Side-chain changes in an antibody Fv modelled against a bacterial transposase

The target was a bacterial transposase, or possibly one domain of it: MIQKISAPVSVETVYDHRKRTVTPRRIFWDGQIFRIAQVGLHHTFREGRTLFHIFSVTAQNLSFRLRLDTDSLFWTLEEISDGLTD

The starting Fv, with heavy (HC) and light (LC) chains each numbered sequentially, was: VH: QVQLVQSGAEVKKPGASVKVSCKASGYTKKIETINWVRQAPGQGLEWMGWILLFLGHANYAQKVQGRVTMTADTSTSTAYMDLRSLRSDDTAVYYCARLLFENGELIGMVWGQGTTVTVSS VL: DIVMTQTPLSLSVTPGQPASISCKSSQSLEDFLGDYFRYWYLQKPGQPPQLLIYKVSNRASGVPDRFSGSGSGTDFTLKISRVEAEDVGIYYCMQLDDTPYTFGQGTKVEIK

Structure prediction before any mutation:
């Protein structure tokens, strides 16, 4: 089952300057904390001048698709799925 | 503030099932996730799992997996915990609880009043 | 699983005396900002647990200032500077870092 959410979401994020990486670690959504167990797919795309990052992550047997707007640094939860892994 | 109100006490025989309800009451916002925790007489607290009301998705503690089903009715903001094949060591107070966030900060769990389930022959 | 170990499991305290309860977690799990998701609850007889301290050292609303929390790493402490009769009950530490959410064994505090 896949549910489209398209809503703002709080994400604990680590920016590691030495590895030049951004890594989401926890998702605060729906009155729950989701510690990310695995970052599956990570890709970027550009829309106009804005670079976005897309993360497909798993936490507590749910899959989350997260979007980071690199201009605003705001996260959007795009989709949730009860399919495991990605 | 939202309160969690649970169904009343139950007395069951070994082998039976029990279904405990947990209703969010109040009107500030809907309840999204319910945790279930039990406490046997004179014992500590044991987390049983949680259900995400929005998706009807549950995660169970390994110790109770296979005997418990957690469900939700989003129209009434009510969560249910159904425990099957009851044994005498399932005698406990069963709590529902939710995580409370204030200003983005996790304050902790807020608990229902508890439901006593007694399993005896 | 994150194991939470409380000591002592029982305290008998003369009214007005201090009390101290220790909680050790099997994993540190500090967040990026140095915060620990460690919580203290009091369960009075016949009642559900009620929050005393959130995130190590923060008192919950309405909790008297005689209660304080401290700690870091794997070691956390709840202190009651002057125990009163209404403080009788079982104290639990709890972690909310990862499921399964886990509790210490509980510390029963009684008035002597």

All structures and outcomes described here were computed predictions, and binding was never measured.

The first variant was HC L55F/N59H/F101M. In CDR-H2, Leu55 lay against target Met1, Gln3, Leu62 and Ile80, and Asn59 grazed target Gln60; in CDR-H3, Phe101 covered target Phe28 and Gly31 to Ile33. Predicted affinity was higher, and this became the baseline. In a shifted pose, HC Phe55 also reached target Ser81 and Asp82, HC His59 rested on target Gln60, and HC Met101 kept target Phe28 and Gly31. HC Glu32 drew away from target Asp30, possibly easing repulsion, but no single change could be credited.

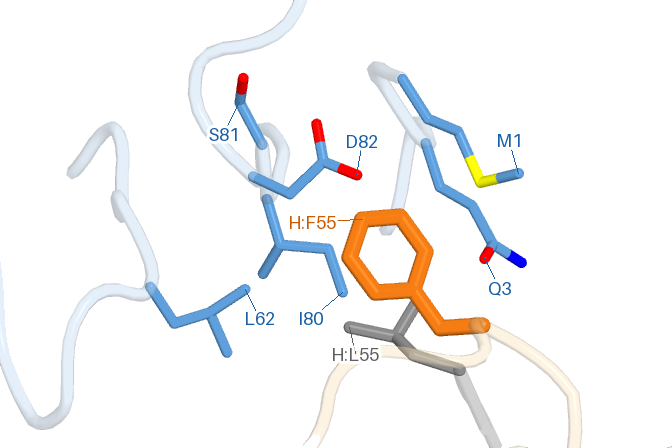
HC L55F beside target Met1, Gln3, Leu62 and Ile80 to Asp82, with the old side chain gray, the new orange and the target blue. Only one of the repeated predictions is pictured each time, with dashes for its possible hydrogen bonds; the discussion ignores those that don't recur across predictions.

Next, HC F54Q/M101F was combined with LC L33F. HC Phe54 had brushed target Gln3, HC Met101 had met target Phe28 and Gly31, and LC Leu33, in CDR-L1, had skimmed target Ser10. The result was a large predicted loss, with no reliable pose to interpret.

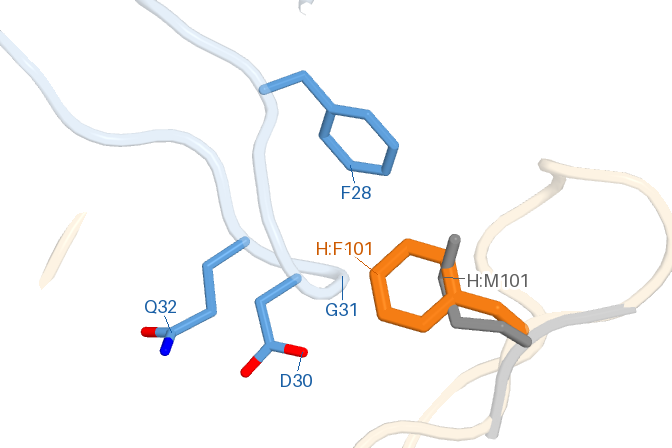
HC M101F overlaid on the baseline pose, near target Phe28 and Asp30 to Gln32.

HC F54Q/M101F was then tried without the LC change, altering the same contacts with target Gln3, Phe28 and Gly31. It was far inferior by the score and could not be placed confidently. Since the starting design had accommodated HC Phe101, the polar replacement of HC Phe54 seemed the likelier cause, although that ring's slight contact did not explain why.

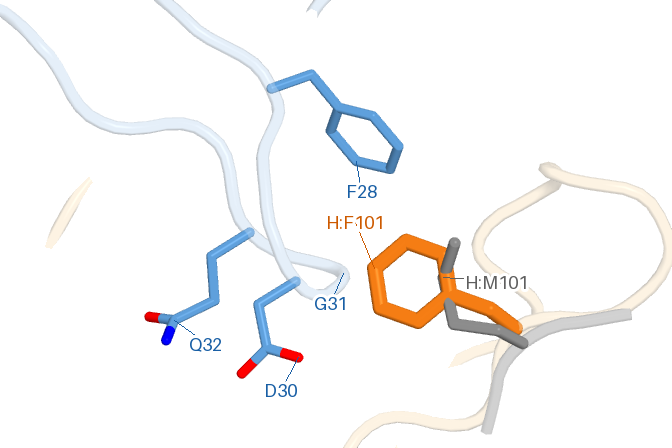
HC M101F superimposed on the baseline pose, with target Phe28 and Gly31.

HC F54L/F55R replaced adjacent CDR-H2 rings, the first near target Gln3 and the second on the patch around target Met1, Leu62 and Ile80. By the model, this variant was far less likely to bind. No dependable pose emerged, but a charged arginine probably suited that largely nonpolar patch poorly.

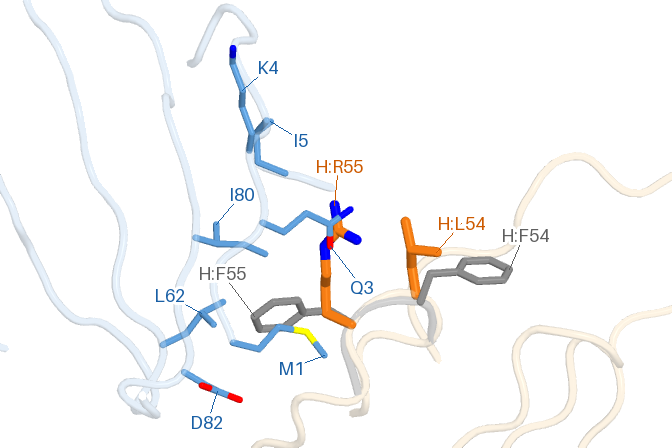
HC F54L/F55R laid onto the baseline pose, near target Met1, Gln3, Leu62 and Ile80.

In LC F32E/T99Y, the CDR-L1 phenylalanine had spanned target Ser10 to Glu12, Arg26 to Phe28 and Ile33, while the CDR-L3 threonine had just reached target Gln60. Predicted affinity was lower. LC Glu32 formed a salt bridge with target Arg26 but sat near the like charge of target Glu12. LC Tyr99 hydrogen-bonded to target Gln32 and the Ile33 backbone. These polar gains apparently did not repay the lost aromatic packing.

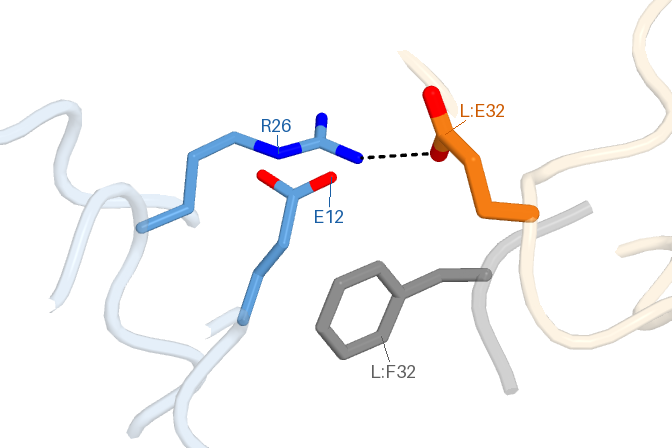
LC F32E with target Glu12 and Arg26, the baseline binder overlaid on the new pose.

Another variant joined HC I31V to LC F32E/Y101R. HC Ile31, in CDR-H1, had contacted target Gln3 and Trp29, LC Phe32 had covered its broad patch, and LC Tyr101 had hydrogen-bonded to target Gln32. A large predicted loss followed, and the pose was uncertain. Exchanging two interface rings for charges was a plausible cause.

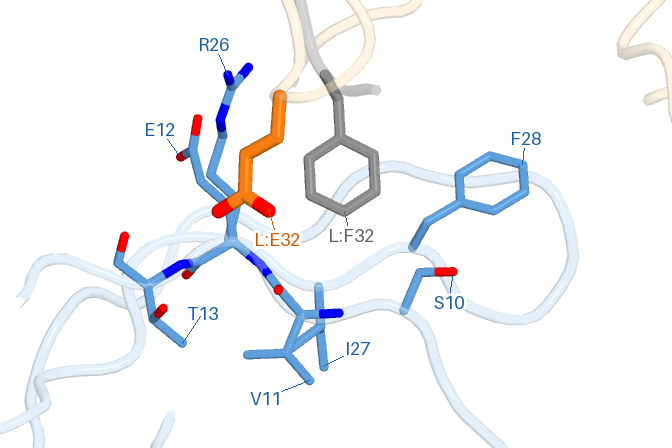
LC F32E on the baseline pose, among target Ser10 to Thr13 and Arg26 to Phe28.

HC I31V/H59N with LC T99G shortened the isoleucine against target Gln3 and Trp29, and both the histidine and threonine beside target Gln60. This variant was inferior by the score. HC Val31 kept both partners, whereas HC Asn59 only grazed target Gln60 and LC Gly99 had no stable contact, suggesting that coverage of that glutamine mattered.

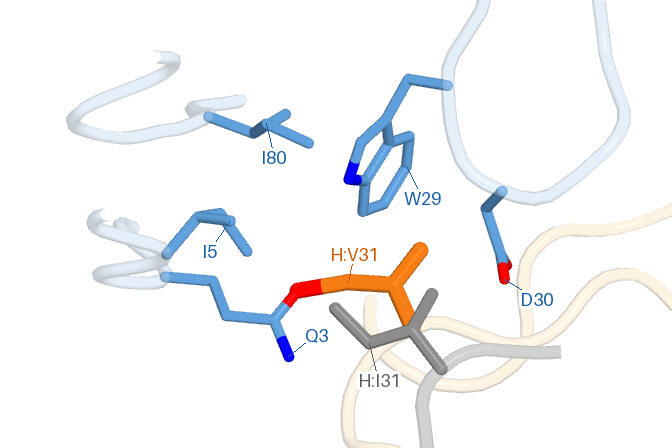
HC I31V beside target Gln3, Ile5 and Trp29.

HC L52H was paired with LC L33Q/T99Y. HC Leu52, in CDR-H2, had rested on target Trp29, while the LC residues had lightly touched target Ser10 and Gln60, respectively. Predicted affinity was much lower, and no reliable pose was found. A polar histidine may have been a poorer neighbour for the tryptophan, though its effect was not isolated.

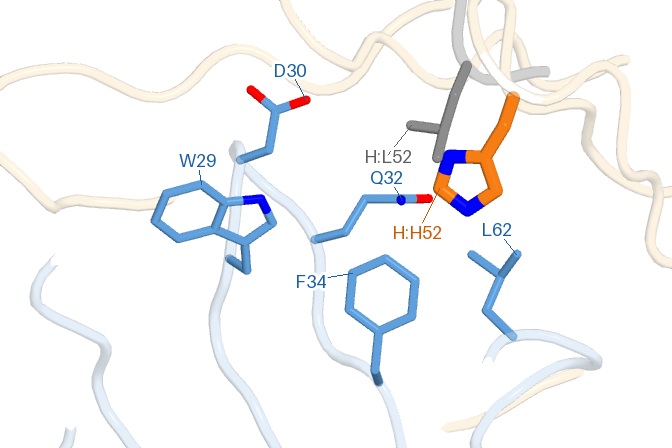
HC L52H near target Trp29, Phe34 and Leu62.

LC F37Y/T99Y added a hydroxyl to the CDR-L1 ring lying on target Phe28 and Ile33, and enlarged the threonine near target Gln60. The model rated it less likely to bind. LC Tyr37 held no steady contact, LC Tyr99 made only glancing ones, and HC Trp50 lost its hydrogen bond to target Gln32. The added hydroxyl perhaps fitted the nonpolar surface badly.

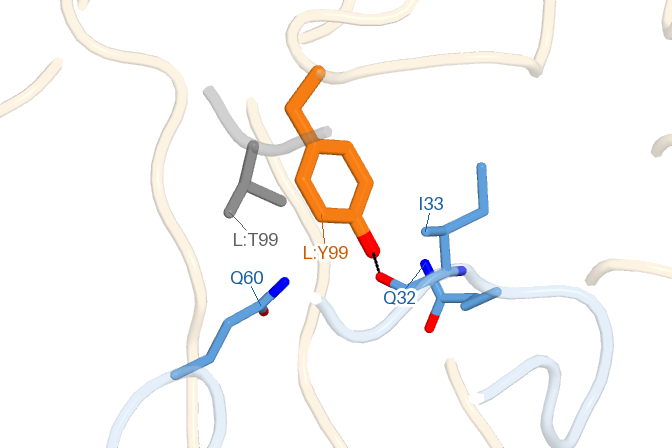
LC T99Y with target Gln32, Ile33 and Gln60.

HC I31V/E32Y with LC F32E changed the isoleucine on target Gln3 and Trp29, the glutamate skimming target Asp30, and the widely engaged LC ring. The outcome was a predicted loss. HC Val31 kept its contacts and HC Tyr32 merely brushed target Asp30, but LC Glu32 retained only target Glu12, making lost LC packing the likeliest reason.

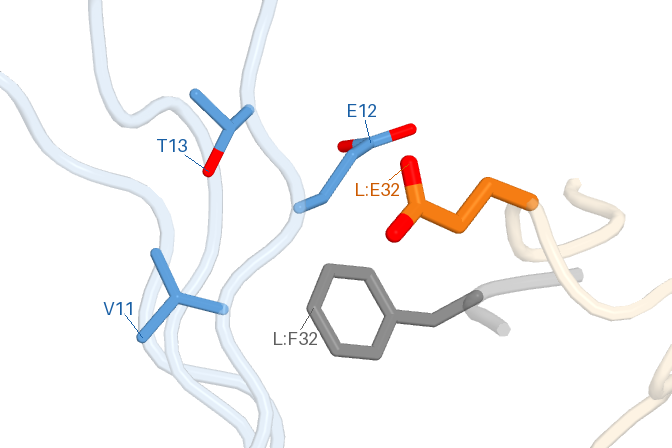
LC F32E near target Val11 to Thr13, the baseline binder overlaid on the new pose.

HC I31T/H59W altered the isoleucine against target Gln3 and Trp29 and the histidine against target Gln60. It proved inferior by the score. HC Thr31 hydrogen-bonded to target Asp30 and HC Trp59 still met target Gln60, but the bond from HC Trp50 to target Gln32 disappeared. The new polar contact may not have offset this and the lost isoleucine packing.

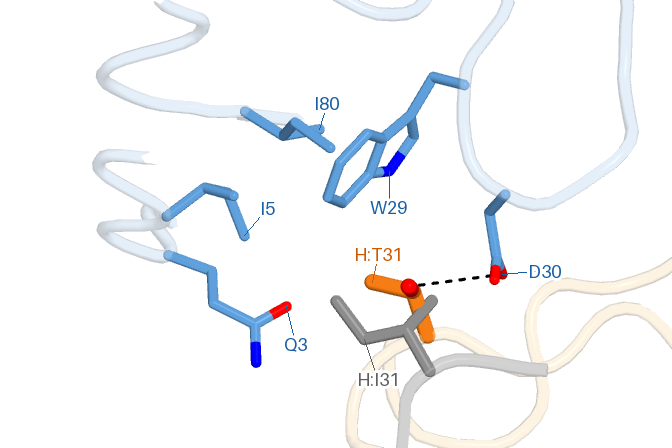
HC I31T beside target Gln3, Trp29 and Asp30.

HC E32Y/F55L replaced the glutamate grazing target Asp30 and returned leucine to the patch around target Met1 and Ile80. This brought a predicted gain and became the baseline. HC Tyr32 now lay across target Gln3, Ile5, Trp29 and Asp30, while HC Leu55 contacted target Met1 to Gln3, Ile80 and Ser81. Hydrogen bonds from HC Trp50 and LC Tyr101 to target Gln32 were lost. Packing by a neutral ring plausibly outweighed them, although the changes were not separated and the same tyrosine had made little contact earlier.

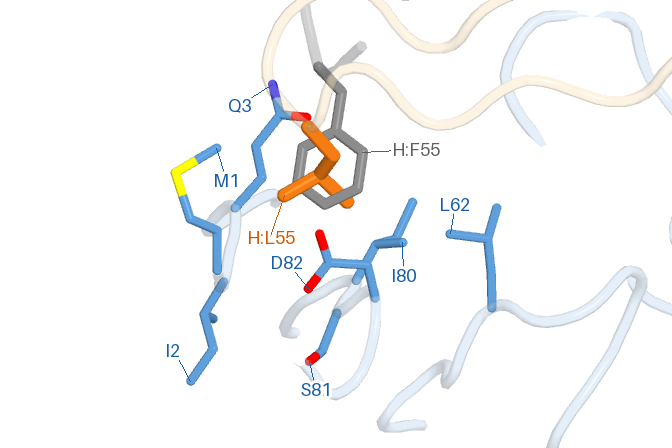
HC F55L among target Met1 to Gln3, Leu62 and Ile80 to Asp82.

From this baseline, HC Y32D/F54Q/L99Y changed the newly packed tyrosine, the phenylalanine on target Gln3 and the CDR-H3 leucine on target Gly31. Predicted affinity was far lower. HC Tyr99 met target Gln32, but HC Asp32 and Gln54 made only marginal contacts. Removing both rings and putting an acid back near target Asp30 probably contributed.

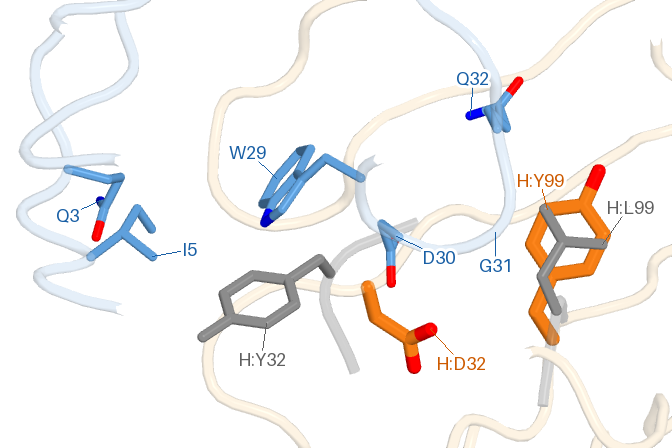
HC Y32D/L99Y with target Gln3, Ile5 and Trp29 to Gln32.

HC W50L/L55P affected two CDR-H2 residues: the tryptophan lay on target Gln32 and Phe34 and hydrogen-bonded to Gln60, while the leucine covered the target's N-terminus, Ile80 and Ser81. The variant was much less likely to bind, by the model, and lacked a trustworthy pose. Leucine could not supply the indole's hydrogen bond, and proline may have distorted the loop.

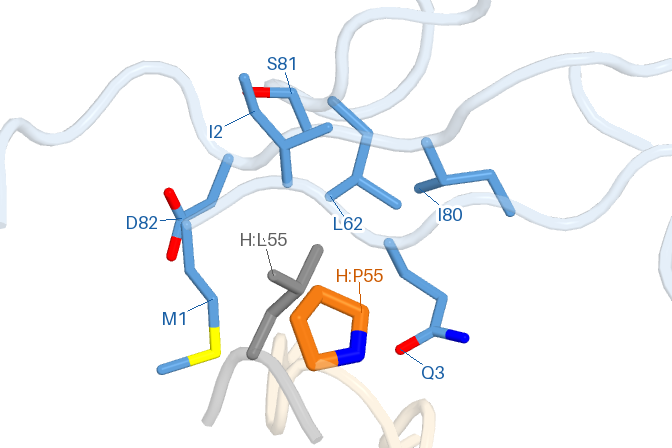
HC L55P beside target Met1 to Gln3, Ile80 and Ser81.

LC F32E/D97V/Y101N replaced the ring spanning the target strands around Val11 and Ile27, along with CDR-L3 residues grazing target Ile33 and Gln32. It was far inferior by the score. LC Glu32 had no stable contact, and the other two remained peripheral. New HC polar bonds to target Asp30 and Gln32 apparently could not replace the ring.

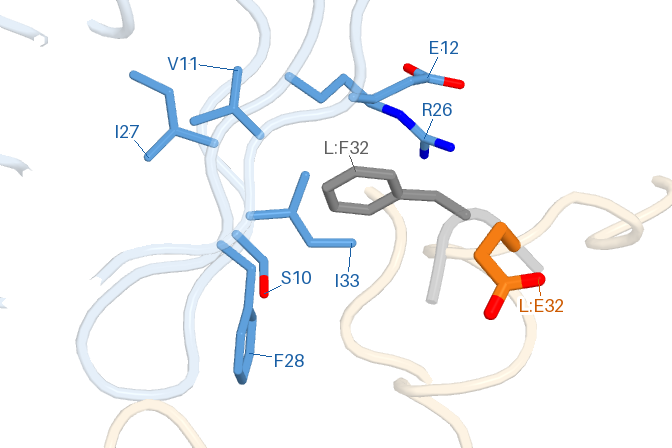
LC F32E with target Ser10 to Glu12, Arg26 to Phe28 and Ile33.

LC F32V/L33S shrank that same phenylalanine and the neighbouring leucine, which now rested on target Phe28. The predicted loss was large. LC Val32 reached only target Glu12, and LC Ser33 made no lasting contact. Because no charge was introduced, this suggested that the loop needed nonpolar bulk.

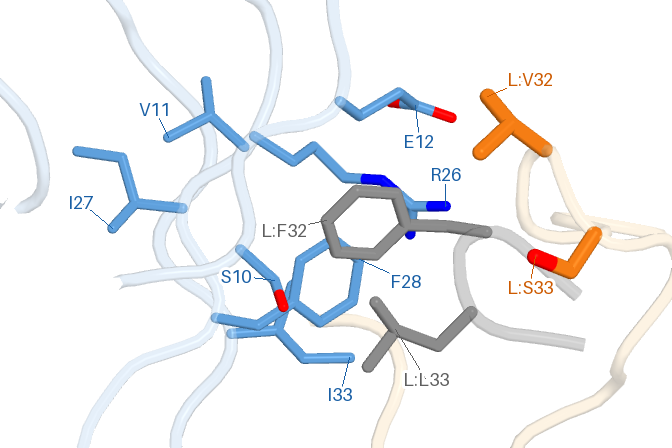
LC F32V/L33S near target Ser10 to Glu12, Arg26 to Phe28 and Ile33.

The best design, far superior to the start by the score, carried HC E32Y/N59H/F101M and had an interface predicted with moderate confidence: VH: QVQLVQSGAEVKKPGASVKVSCKASGYTKKIYTINWVRQAPGQGLEWMGWILLFLGHAHYAQKVQGRVTMTADTSTSTAYMDLRSLRSDDTAVYYCARLLMENGELIGMVWGQGTTVTVSS VL: DIVMTQTPLSLSVTPGQPASISCKSSQSLEDFLGDYFRYWYLQKPGQPPQLLIYKVSNRASGVPDRFSGSGSGTDFTLKISRVEAEDVGIYYCMQLDDTPYTFGQGTKVEIK

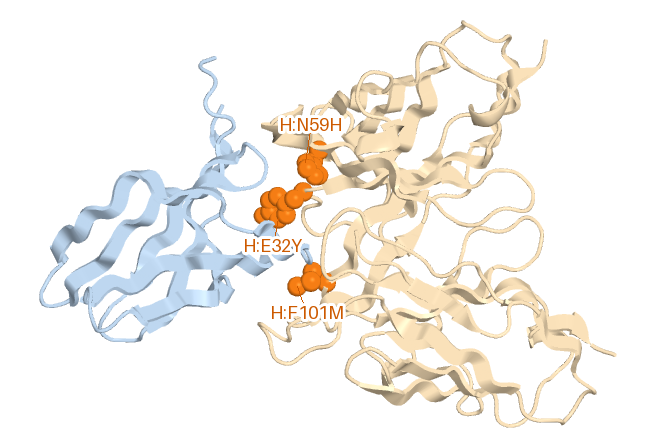
The final complex, with the target pale blue, the binder pale orange and the HC E32Y/N59H/F101M side chains as orange spheres.

Overall, the predictions favored broad packing by uncharged side chains, although every variant combined changes and individual roles remained inferences. On the LC, this meant Phe32 across the target strands around Val11 and Ile27, with nonpolar Leu33 and Phe37 on target Phe28. On the HC, it meant Tyr32 and Leu52 against target Trp29, Trp50 and His59 at target Gln60, Phe54 by target Gln3, leucine or phenylalanine at position 55 near target Met1 and Ile80, and Met101 on target Phe28. The predictions disfavored acids near target Glu12 or Asp30, arginine or proline at HC position 55, and small or polar replacements for the CDR-H2 and CDR-L1 rings, even when new hydrogen bonds or salt bridges formed.